Mutating a nanobody against a Sphingomonas parva BLUF domain-containing protein

The target is the BLUF domain-containing protein from Sphingomonas parva: MLSETLLRKRHEGKTRTASGWRRPEEGTTLKTLLFVSASRIERTEEAEQLRAIVAAGRRRNASLGVYSALVAARGHFGEVVDGPEDHVDAVMATIAGDPRHERVKVVLEQTVAGAPPRPGMDLVYSGGSLYVARYITPLIELDRGARDQAELASQLLYMIRELARACPS

Starting nanobody, numbered sequentially along the chain: QVQLVESGGGLVQPGGSLRLSCVASGFTSDLYVDNWFRQAPGKEREFVAGVLNNGRSTYYADSVKGRFTVSRDDAKNTVYLQMNSLKPEDTGVYYCKRTPLNGFRDLWGQGTQVTVSS

The two are predicted to dock like this:
């Protein structure tokens, strides 16, 4: 089995008669990241603050080719972030510091195949449903229950993505 | 348990440079984000820059992009903010914040003053 790429020690890339066909090397690795957190938003300000979060997130995500979907339920957040791996991590670098939540916990992180997502951000649920909150609360509370975390995180991811598919925007 | 101490602030002329350091002591989880925030007098703290502890994933506020660089030295458990082409509007107290991504509380440093003035 021959490989041509290794036996030539030289700065070949600069001297090729390079009519635009360069040696592209980089595939874009895609990542899905899911986190949960506790909201710091006052109840009376929640609608306004959630709109502000989504508006800023849409601009940020558009510039980075990232899609995210946010659930807000009973004082907690759940959010999935999809996109190119380094861009998902960059978005996480700013989300983690956002003062409108605390006790941020990443509960799922995986490399994924396929096409990059349509950039954007959706608030896919906001409300007081105990049924929705029950997907988030156990993940926040599980310290030593890492054995069940993967299953619970998969259930939350599925719910968020189903809600996002139903979202008109 | 973990403490954050910022240093490197001072008075500098417009166009100058400063390098801030934030030294963390103690153990943090395997995954965390270090952020720099700043607060001008009478204003709320605002995000400046962030880095995930893999060292390669950074994010900057639009107002500092291209002028500031955040980086880490894992051996020293230190995060840096290199600030170039400083402007008077960069004046404020700069805070380091660490967010463990395991559900534990955020940690804040005490802040270091940066003043950009003639």
């Amino acid at each position: 089995m021959l490989s041509e790429t290794l036996l030539r020690k030289r700065h070949e890339g600069k001297t090729r008669t390079a009519s635009g066909w360069r040696r592209p090397e980089e595939g874009t690795t895609l990542k899905t990241l899911l986190f949960v957190s506790a909201s710091r938003i006052e109840r009376t300000e929640e609608a306004e603050q959630l709109r502000a979060i989504v508006a800023a997130g849409r601009r940020r995500n558009a510039s980075l080719g990232v899609y995210s979907a946010l659930v807000a339920a009973r004082g907690h957040f759940g959010e999935v972030v999809d996109g190119p791996e380094d861009h998902v991590d960059a978005v996480m670098a700013t989300i983690a510091g956002d003062p409108r939540h605390e006790r941020v916990k990443v509960v799922l992180e995986q490399t994924v195949a396929g096409a990059p997502p349509r950039p954007g951000m959706d608030l896919v649920y906001s409300g007081g449903s105990l049924y929705v909150a029950r997907y988030i609360t156990p993940l926040i509370e599980l310290d030593r229950g890492a054995r069940d975390q993967a299953e619970l995180a998969s259930q939350l991811l599925y719910m968020i993505r189903e809600l996002a598919r139903a979202c008109p925007s | 348990q973990v403490q954050l101490v910022e240093s490197g602030g001072g008075l500098v002329q417009p166009g100058g440079s400063l390098r801030l350091s934030c030294v963390a002591s103690g153990f943090t989880s395997d995954l965390y984000v270090d952020n720099w925030f700043r607060q001008a007098p009478g204003k709320e703290r605002e995000f400046v820059a962030g880095v995930l502890n893999n060292g390669r994933s950074t994010y900057y506020a639009d107002s500092v992009k291209g002028r500031f660089t955040v980086s880490r030295d894992d051996a020293k458990n230190t995060v840096y903010l290199q600030m170039n082409s400083l402007k008077p509007e960069d004046t404020g107290v700069y805070y380091c914040k660490r967010t463990p991504l395991n559900g534990f509380r955020d940690l804040w440093g005490q802040g270091t003053q940066v003043t950009v003035s003639s």

All structures and binding changes here come from a computational model that assesses predicted interfaces, and none is measured.

Step 1. G103Q, in CDR3, is expected to give a weaker binder than the starting design. The nanobody's Gly103 uses its backbone to hydrogen-bond with target Arg103 and with the backbone of target Val104. Glutamine loses both bonds and only grazes target Val104 and Lys105. Other contacts shift too, with the binder's Tyr59 leaving target Arg60 and Leu64. This close backbone approach probably depends on glycine's small size or flexibility, and the starting design remains the incumbent.

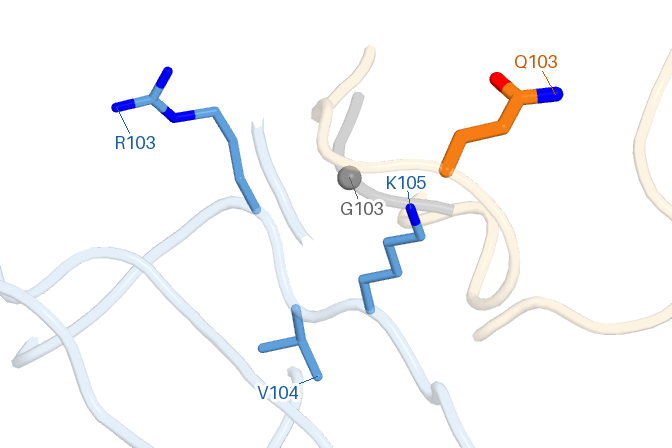
G103Q near target Arg103, Val104 and Lys105, with the old side chain in gray, the new one in orange and target residues in blue. The close-ups each come from a single predicted structure, whose polar contacts are dashed; the description keeps to bonds found in a majority of the models.

Step 2. With N102S/F104G, both in CDR3, we expect a stronger binder, and the pair is carried forward. Asn102 has a backbone hydrogen bond to target Val104, whereas serine just brushes target Val104, Lys105 and Arg144. Binder position 104 hardly meets target Arg103 as either phenylalanine or glycine. The contacts don't explain the gain. Smaller residues might let the loop settle more easily, but neither mutation can be credited alone.

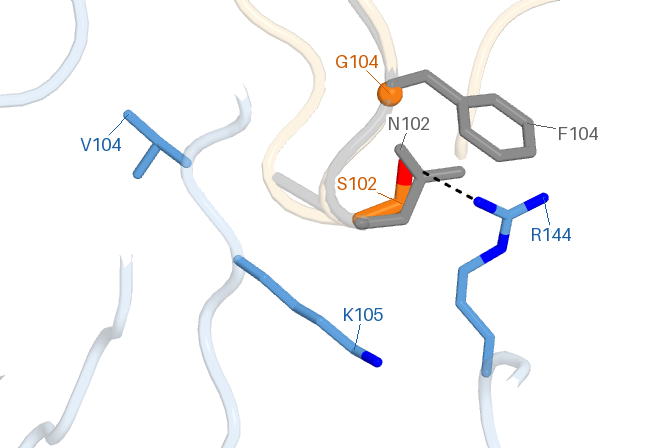
N102S/F104G with target Val104, Lys105 and Arg144.

Step 3. G103N is expected to make a much weaker binder and is discarded. The model cannot place the variant reliably, so there are no new contacts to compare with glycine's bonds to target Arg103 and Val104. Asparagine tolerates many backbone shapes that otherwise favor glycine, which suggests that simply having a side chain may be the problem.

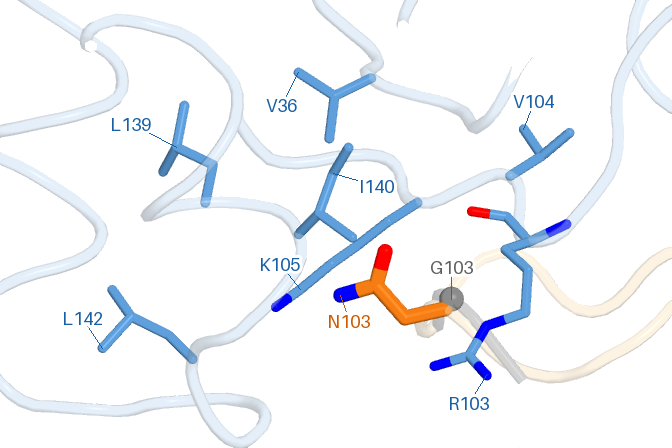
G103N laid onto the earlier design's pose, near target Arg103, Val104 and Lys105.

Step 4. For Y59W in CDR2, the expectation is a far weaker binder, so tyrosine stays. Tyr59 lies against the target's helical residues Arg60, Leu64 and Thr94, where its ring can cover the nonpolar parts of their side chains. Tryptophan yields no dependable pose. Its larger double ring may not suit a spot that tyrosine fits closely.

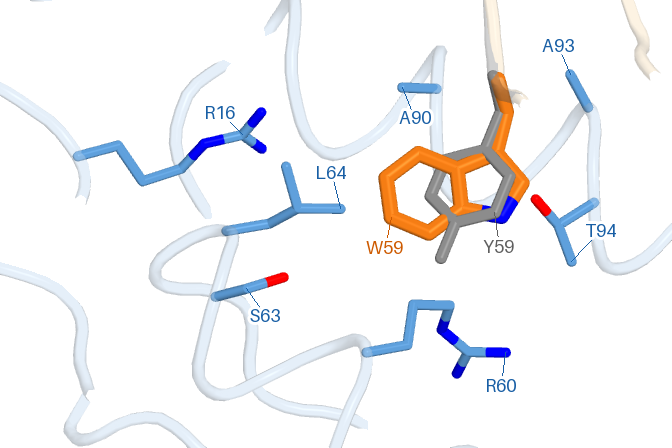
Y59W among target Arg60, Leu64, Ala90, Ala93 and Thr94.

Step 5. Y59H is also expected to be a much weaker binder than the incumbent, and is dropped. Histidine sits against target Ala90 and Thr94 and hydrogen-bonds to Thr94, but gives up tyrosine's contacts with Arg60 and Leu64. The new bond apparently cannot make up for that lost packing. With both a larger and a smaller ring faring badly, tyrosine's particular shape and reach seem to matter.

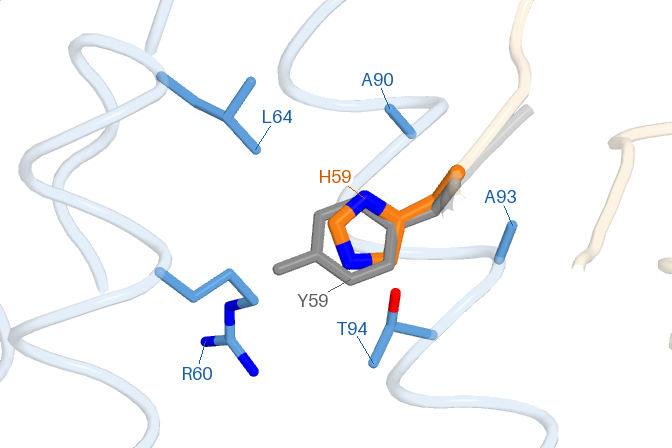
Y59H with target Arg60, Leu64, Ala90 and Thr94.

Step 6. Y59F/L101R pairs a CDR2 mutation with one in CDR3, and a far weaker binder is expected. Neither is kept, and no reliable complex emerges. Phenylalanine removes the hydroxyl from the ring lying on target Arg60, Leu64 and Thr94. Arginine puts a long, charged side chain where Leu101 rests on target Val104 and Val106 and pairs with the Val106 backbone. Either could be responsible, so this doesn't establish that the hydroxyl is needed.

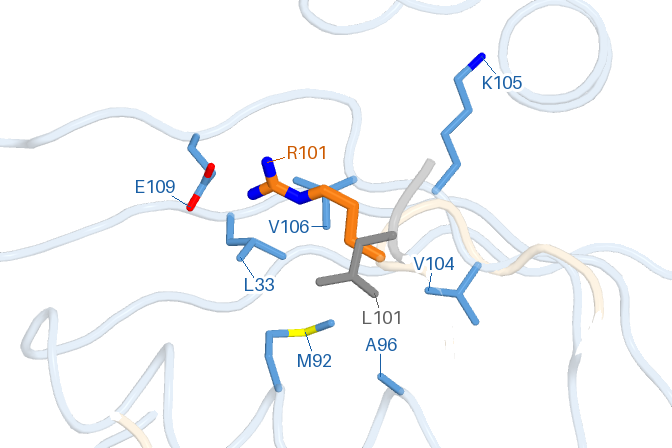
L101R laid onto the earlier design's pose, near target Val104, Lys105 and Val106.

Step 7. L101V alone is expected to be a much weaker binder, leaving the incumbent in place. Valine is hydrophobic like leucine, yet the model finds no convincing pose for it. Being shorter and branched right next to the backbone, it may fail to reproduce leucine's fit on target Val104 and Val106. Nonpolar character alone doesn't appear to be enough.

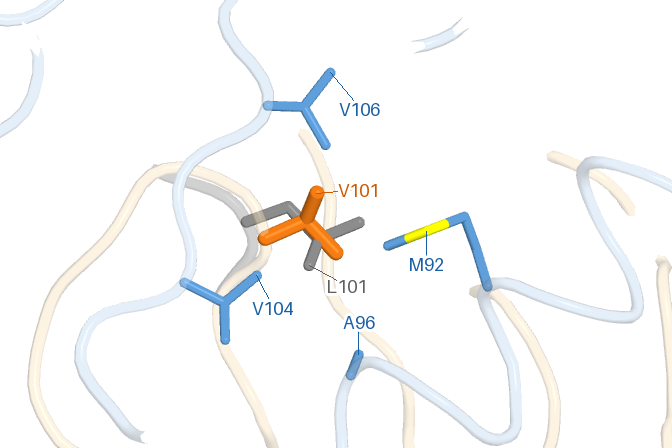
L101V laid onto the earlier design's pose, near target Met92, Ala96, Val104 and Val106.

Step 8. A stronger binder is expected from L31F in CDR1, which becomes the new incumbent. In the design it replaces, Leu31 only skims target Glu109, whereas phenylalanine rests on Val106 in the target's strand. A ring is a reasonable partner for valine, and the added nonpolar contact may contribute, though that doesn't show this position needs one.

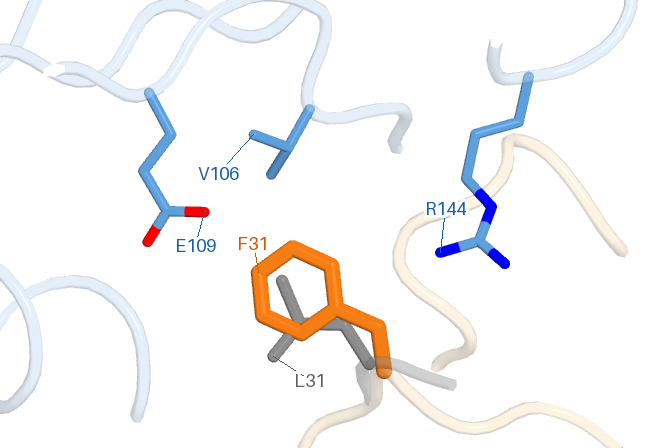
L31F with target Val106, Glu109 and Arg144.

Step 9. L52F, in CDR2, is expected to produce a stronger binder again, and it joins the incumbent. Leucine lies against target Asp89, and phenylalanine keeps that contact while extending to Met92 on the same helix. The binder's nearby Asn54 also gains a hydrogen bond to Asp89. Methionine's flexible, sulfur-containing side chain packs well against aromatic rings, so the extra coverage and the neighboring bond plausibly both help.

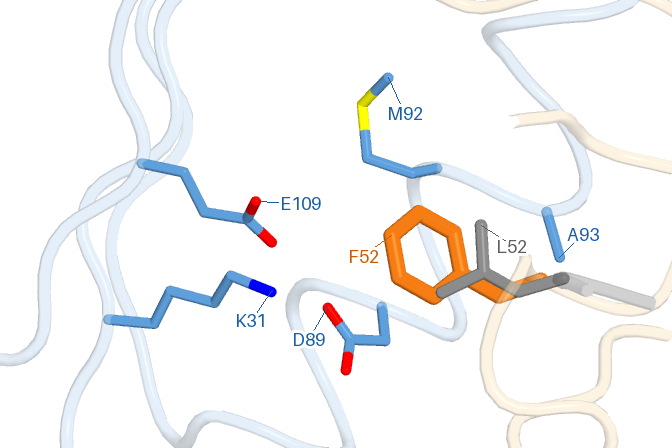
L52F beside target Asp89, Met92 and Ala93.

Step 10. The CDR3 pair K97Y/S102T is expected to be a far weaker binder and is not retained. The binder's Lys97 hydrogen-bonds to the backbone of target Gly97, while Ser102 has only glancing contacts. Losing a flexible amine that can reach a backbone oxygen is a plausible cause, but threonine's extra branch could also disturb the loop. The variant has no trustworthy pose, and the two effects can't be separated.

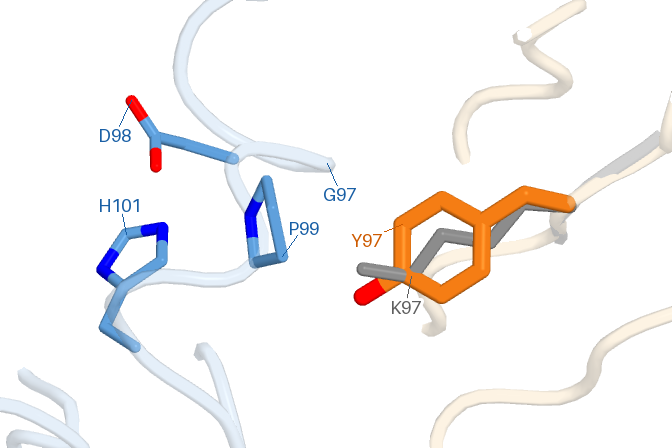
K97Y laid onto the earlier design's pose, near target Gly97, Asp98, Pro99 and His101.

Step 11. T58I in CDR2 is expected to bind about as well as the incumbent, so threonine stays. Both residues make only marginal contact with target Ala90. A more hydrophobic side chain presumably gains little when there is so little target surface for it to cover.

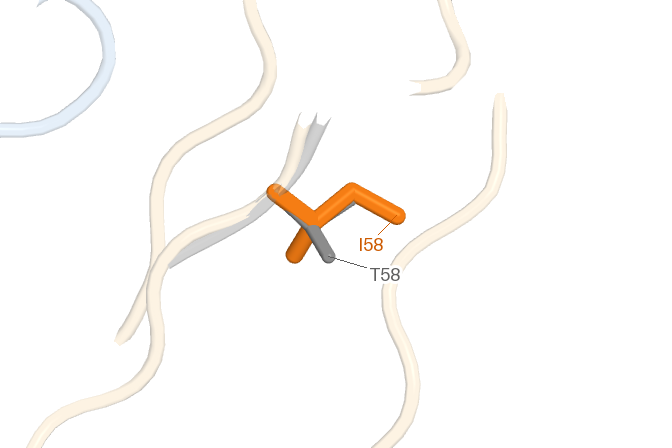
T58I, with no target residue close enough to be drawn.

Step 12. R56Y, also in CDR2, is set aside because a much weaker binder is expected. Neither arginine nor tyrosine holds a consistent contact with the target. Elsewhere, the binder's Thr99 gains a hydrogen bond to the target's Ala96 backbone, and framework Phe37 loses its contact with target Pro99. These small shifts don't account for so large a drop. An indirect effect of charge or loop shape is possible.

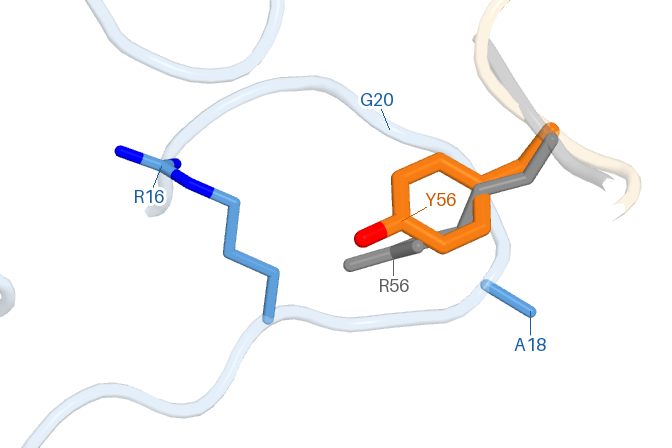
R56Y with the old binder laid onto the new pose, near target Arg16, Ala18 and Gly20.

Step 13. With F31E in CDR1, expected binding is essentially unchanged, and the incumbent keeps phenylalanine. The ring now lies against target Val106 and Arg144. Glutamate gives up that packing and brings a negative charge close to target Glu109, which ought to be unfavorable. The contacts don't explain the tolerance, and it cautions against attributing the gain in step 8 to ring packing alone.

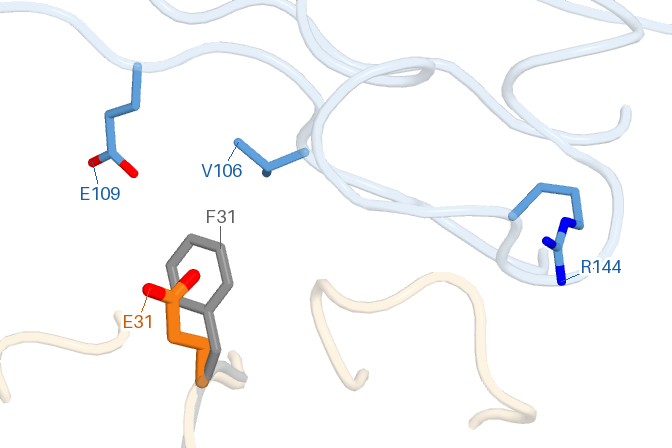
F31E with target Val106, Glu109 and Arg144.

Step 14. L101V, this time in the incumbent carrying Phe31 and Phe52, is once more expected to be a far weaker binder. Leucine packs against target Val106 and hydrogen-bonds to its backbone, while the valine variant again cannot be placed reliably. The improvements in the other loops don't seem to relax the need for leucine's shape, and it stays.

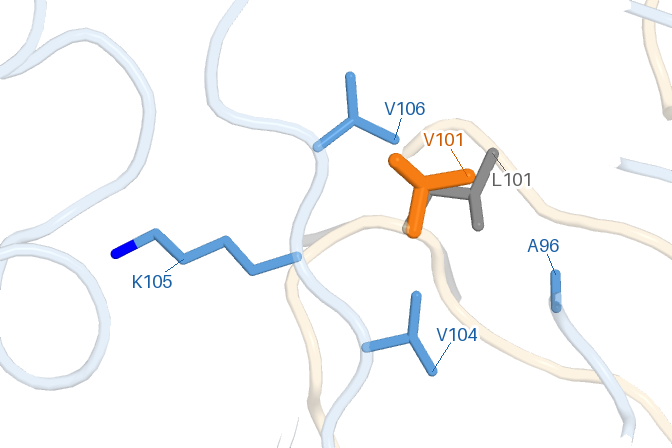
L101V laid onto the earlier design's pose, near target Ala96, Val104, Lys105 and Val106.

Step 15. V51H in CDR2 is expected to be neither a stronger nor a weaker binder, and is not adopted. Valine and histidine both have just a faint contact with target Ala93. Such a change in size and polarity probably passes unnoticed because this side chain contributes little to the interface.

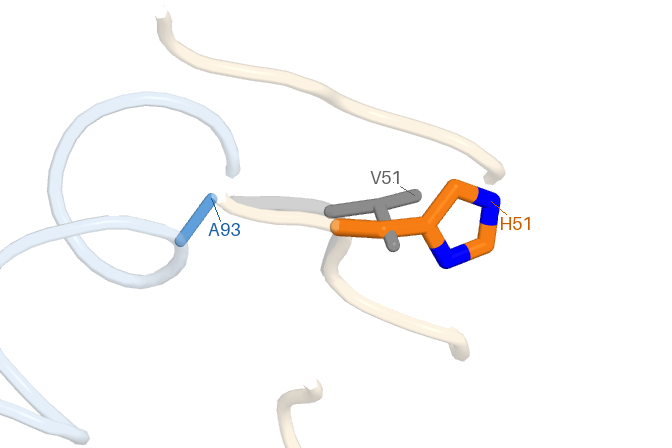
V51H near target Ala93.

Step 16. F52L/G103T, spanning CDR2 and CDR3, is expected to be a much weaker binder, so the incumbent stands. Leucine keeps target Asp89 but loses Met92, and the bond from binder Asn54 to Asp89 disappears, undoing step 9. Threonine loses glycine's bonds to target Arg103 and Val104 and only brushes Lys105. The framework shifts as well, with Phe37 and Phe47 moving from target Pro99 and Thr94 onto Gly97. Both mutations probably cost something, judging by earlier steps, but their shares are unknown.

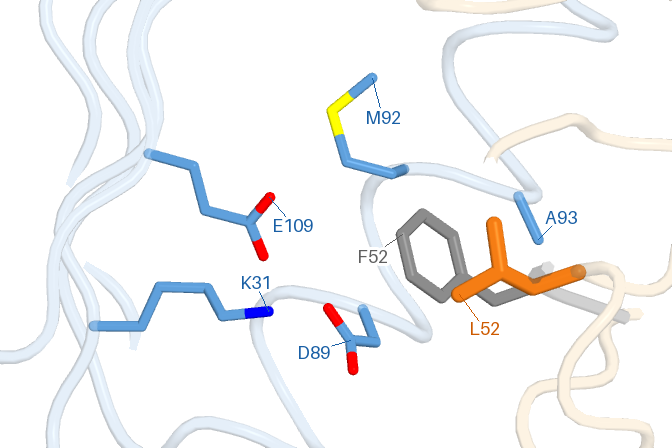
F52L beside target Asp89, Met92 and Ala93.

Step 17. G50R in CDR2 is expected to give a far weaker binder, and glycine is retained. Gly50 makes minimal contact with target Ala93, and the arginine variant has no credible pose. Light contact doesn't guarantee spare room: a long, charged side chain here would probably crowd the target's helix.

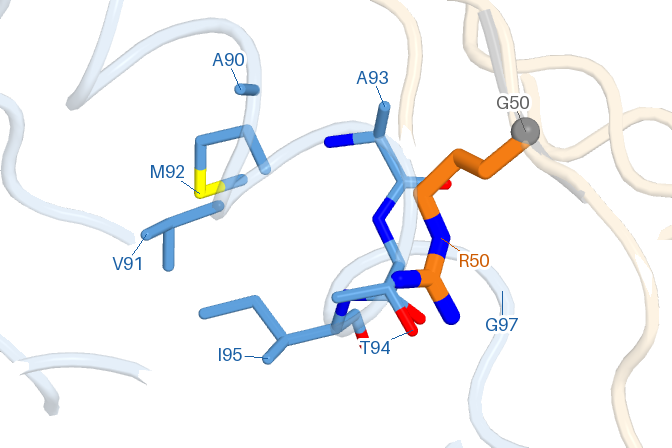
G50R laid onto the earlier design's pose, near target Ala90, Ala93 and Thr94.

The best design is the incumbent from step 9, carrying L31F/L52F/N102S/F104G. It has a confidently predicted interface and is expected to be a much stronger binder than the starting nanobody.

Final sequence: QVQLVESGGGLVQPGGSLRLSCVASGFTSDFYVDNWFRQAPGKEREFVAGVFNNGRSTYYADSVKGRFTVSRDDAKNTVYLQMNSLKPEDTGVYYCKRTPLSGGRDLWGQGTQVTVSS

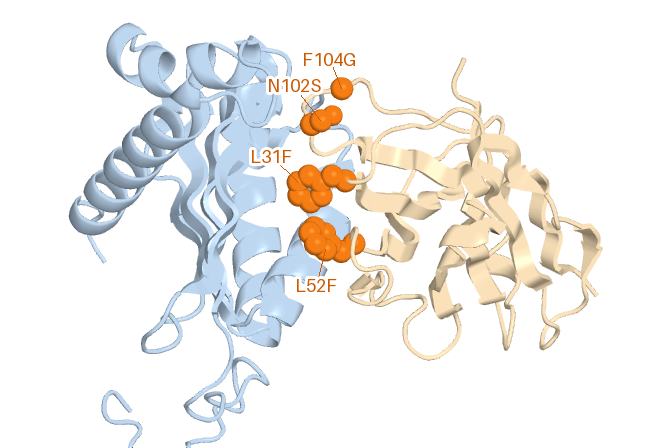
The whole final complex, with the target in pale blue, the binder in pale orange and side chains that differ from the start as orange spheres.

For this target, the predictions favor a binder that covers the helical surface and pairs with the neighboring strand. On the helices, they favor tyrosine at binder position 59, against target Arg60, Leu64 and Thr94, and phenylalanine at 52, against Asp89 and Met92. Along the strand, they favor leucine at 101 and glycine at 103, whose backbones bond to target Val106 and Val104. The small Ser102 and Gly104 flanking that glycine are favored as a pair. Phenylalanine beats leucine at 31, although glutamate does about as well.

The modelled interface also uses binder Asn35, Asn54 and Lys97 for hydrogen bonds to target Ala93, Asp89 and Gly97, respectively, with packing from binder Val33, Phe37, Phe47, Ser57 and Thr99. None of these was tested on its own.

The predictions argue against adding a side chain at binder position 103, shortening Leu101 to valine, swapping Tyr59 for tryptophan or histidine, and placing arginine at 50. They also favor keeping Arg56 over tyrosine despite its lack of steady contact, while the substitutions tried at 51 and 58 offer no expected gain.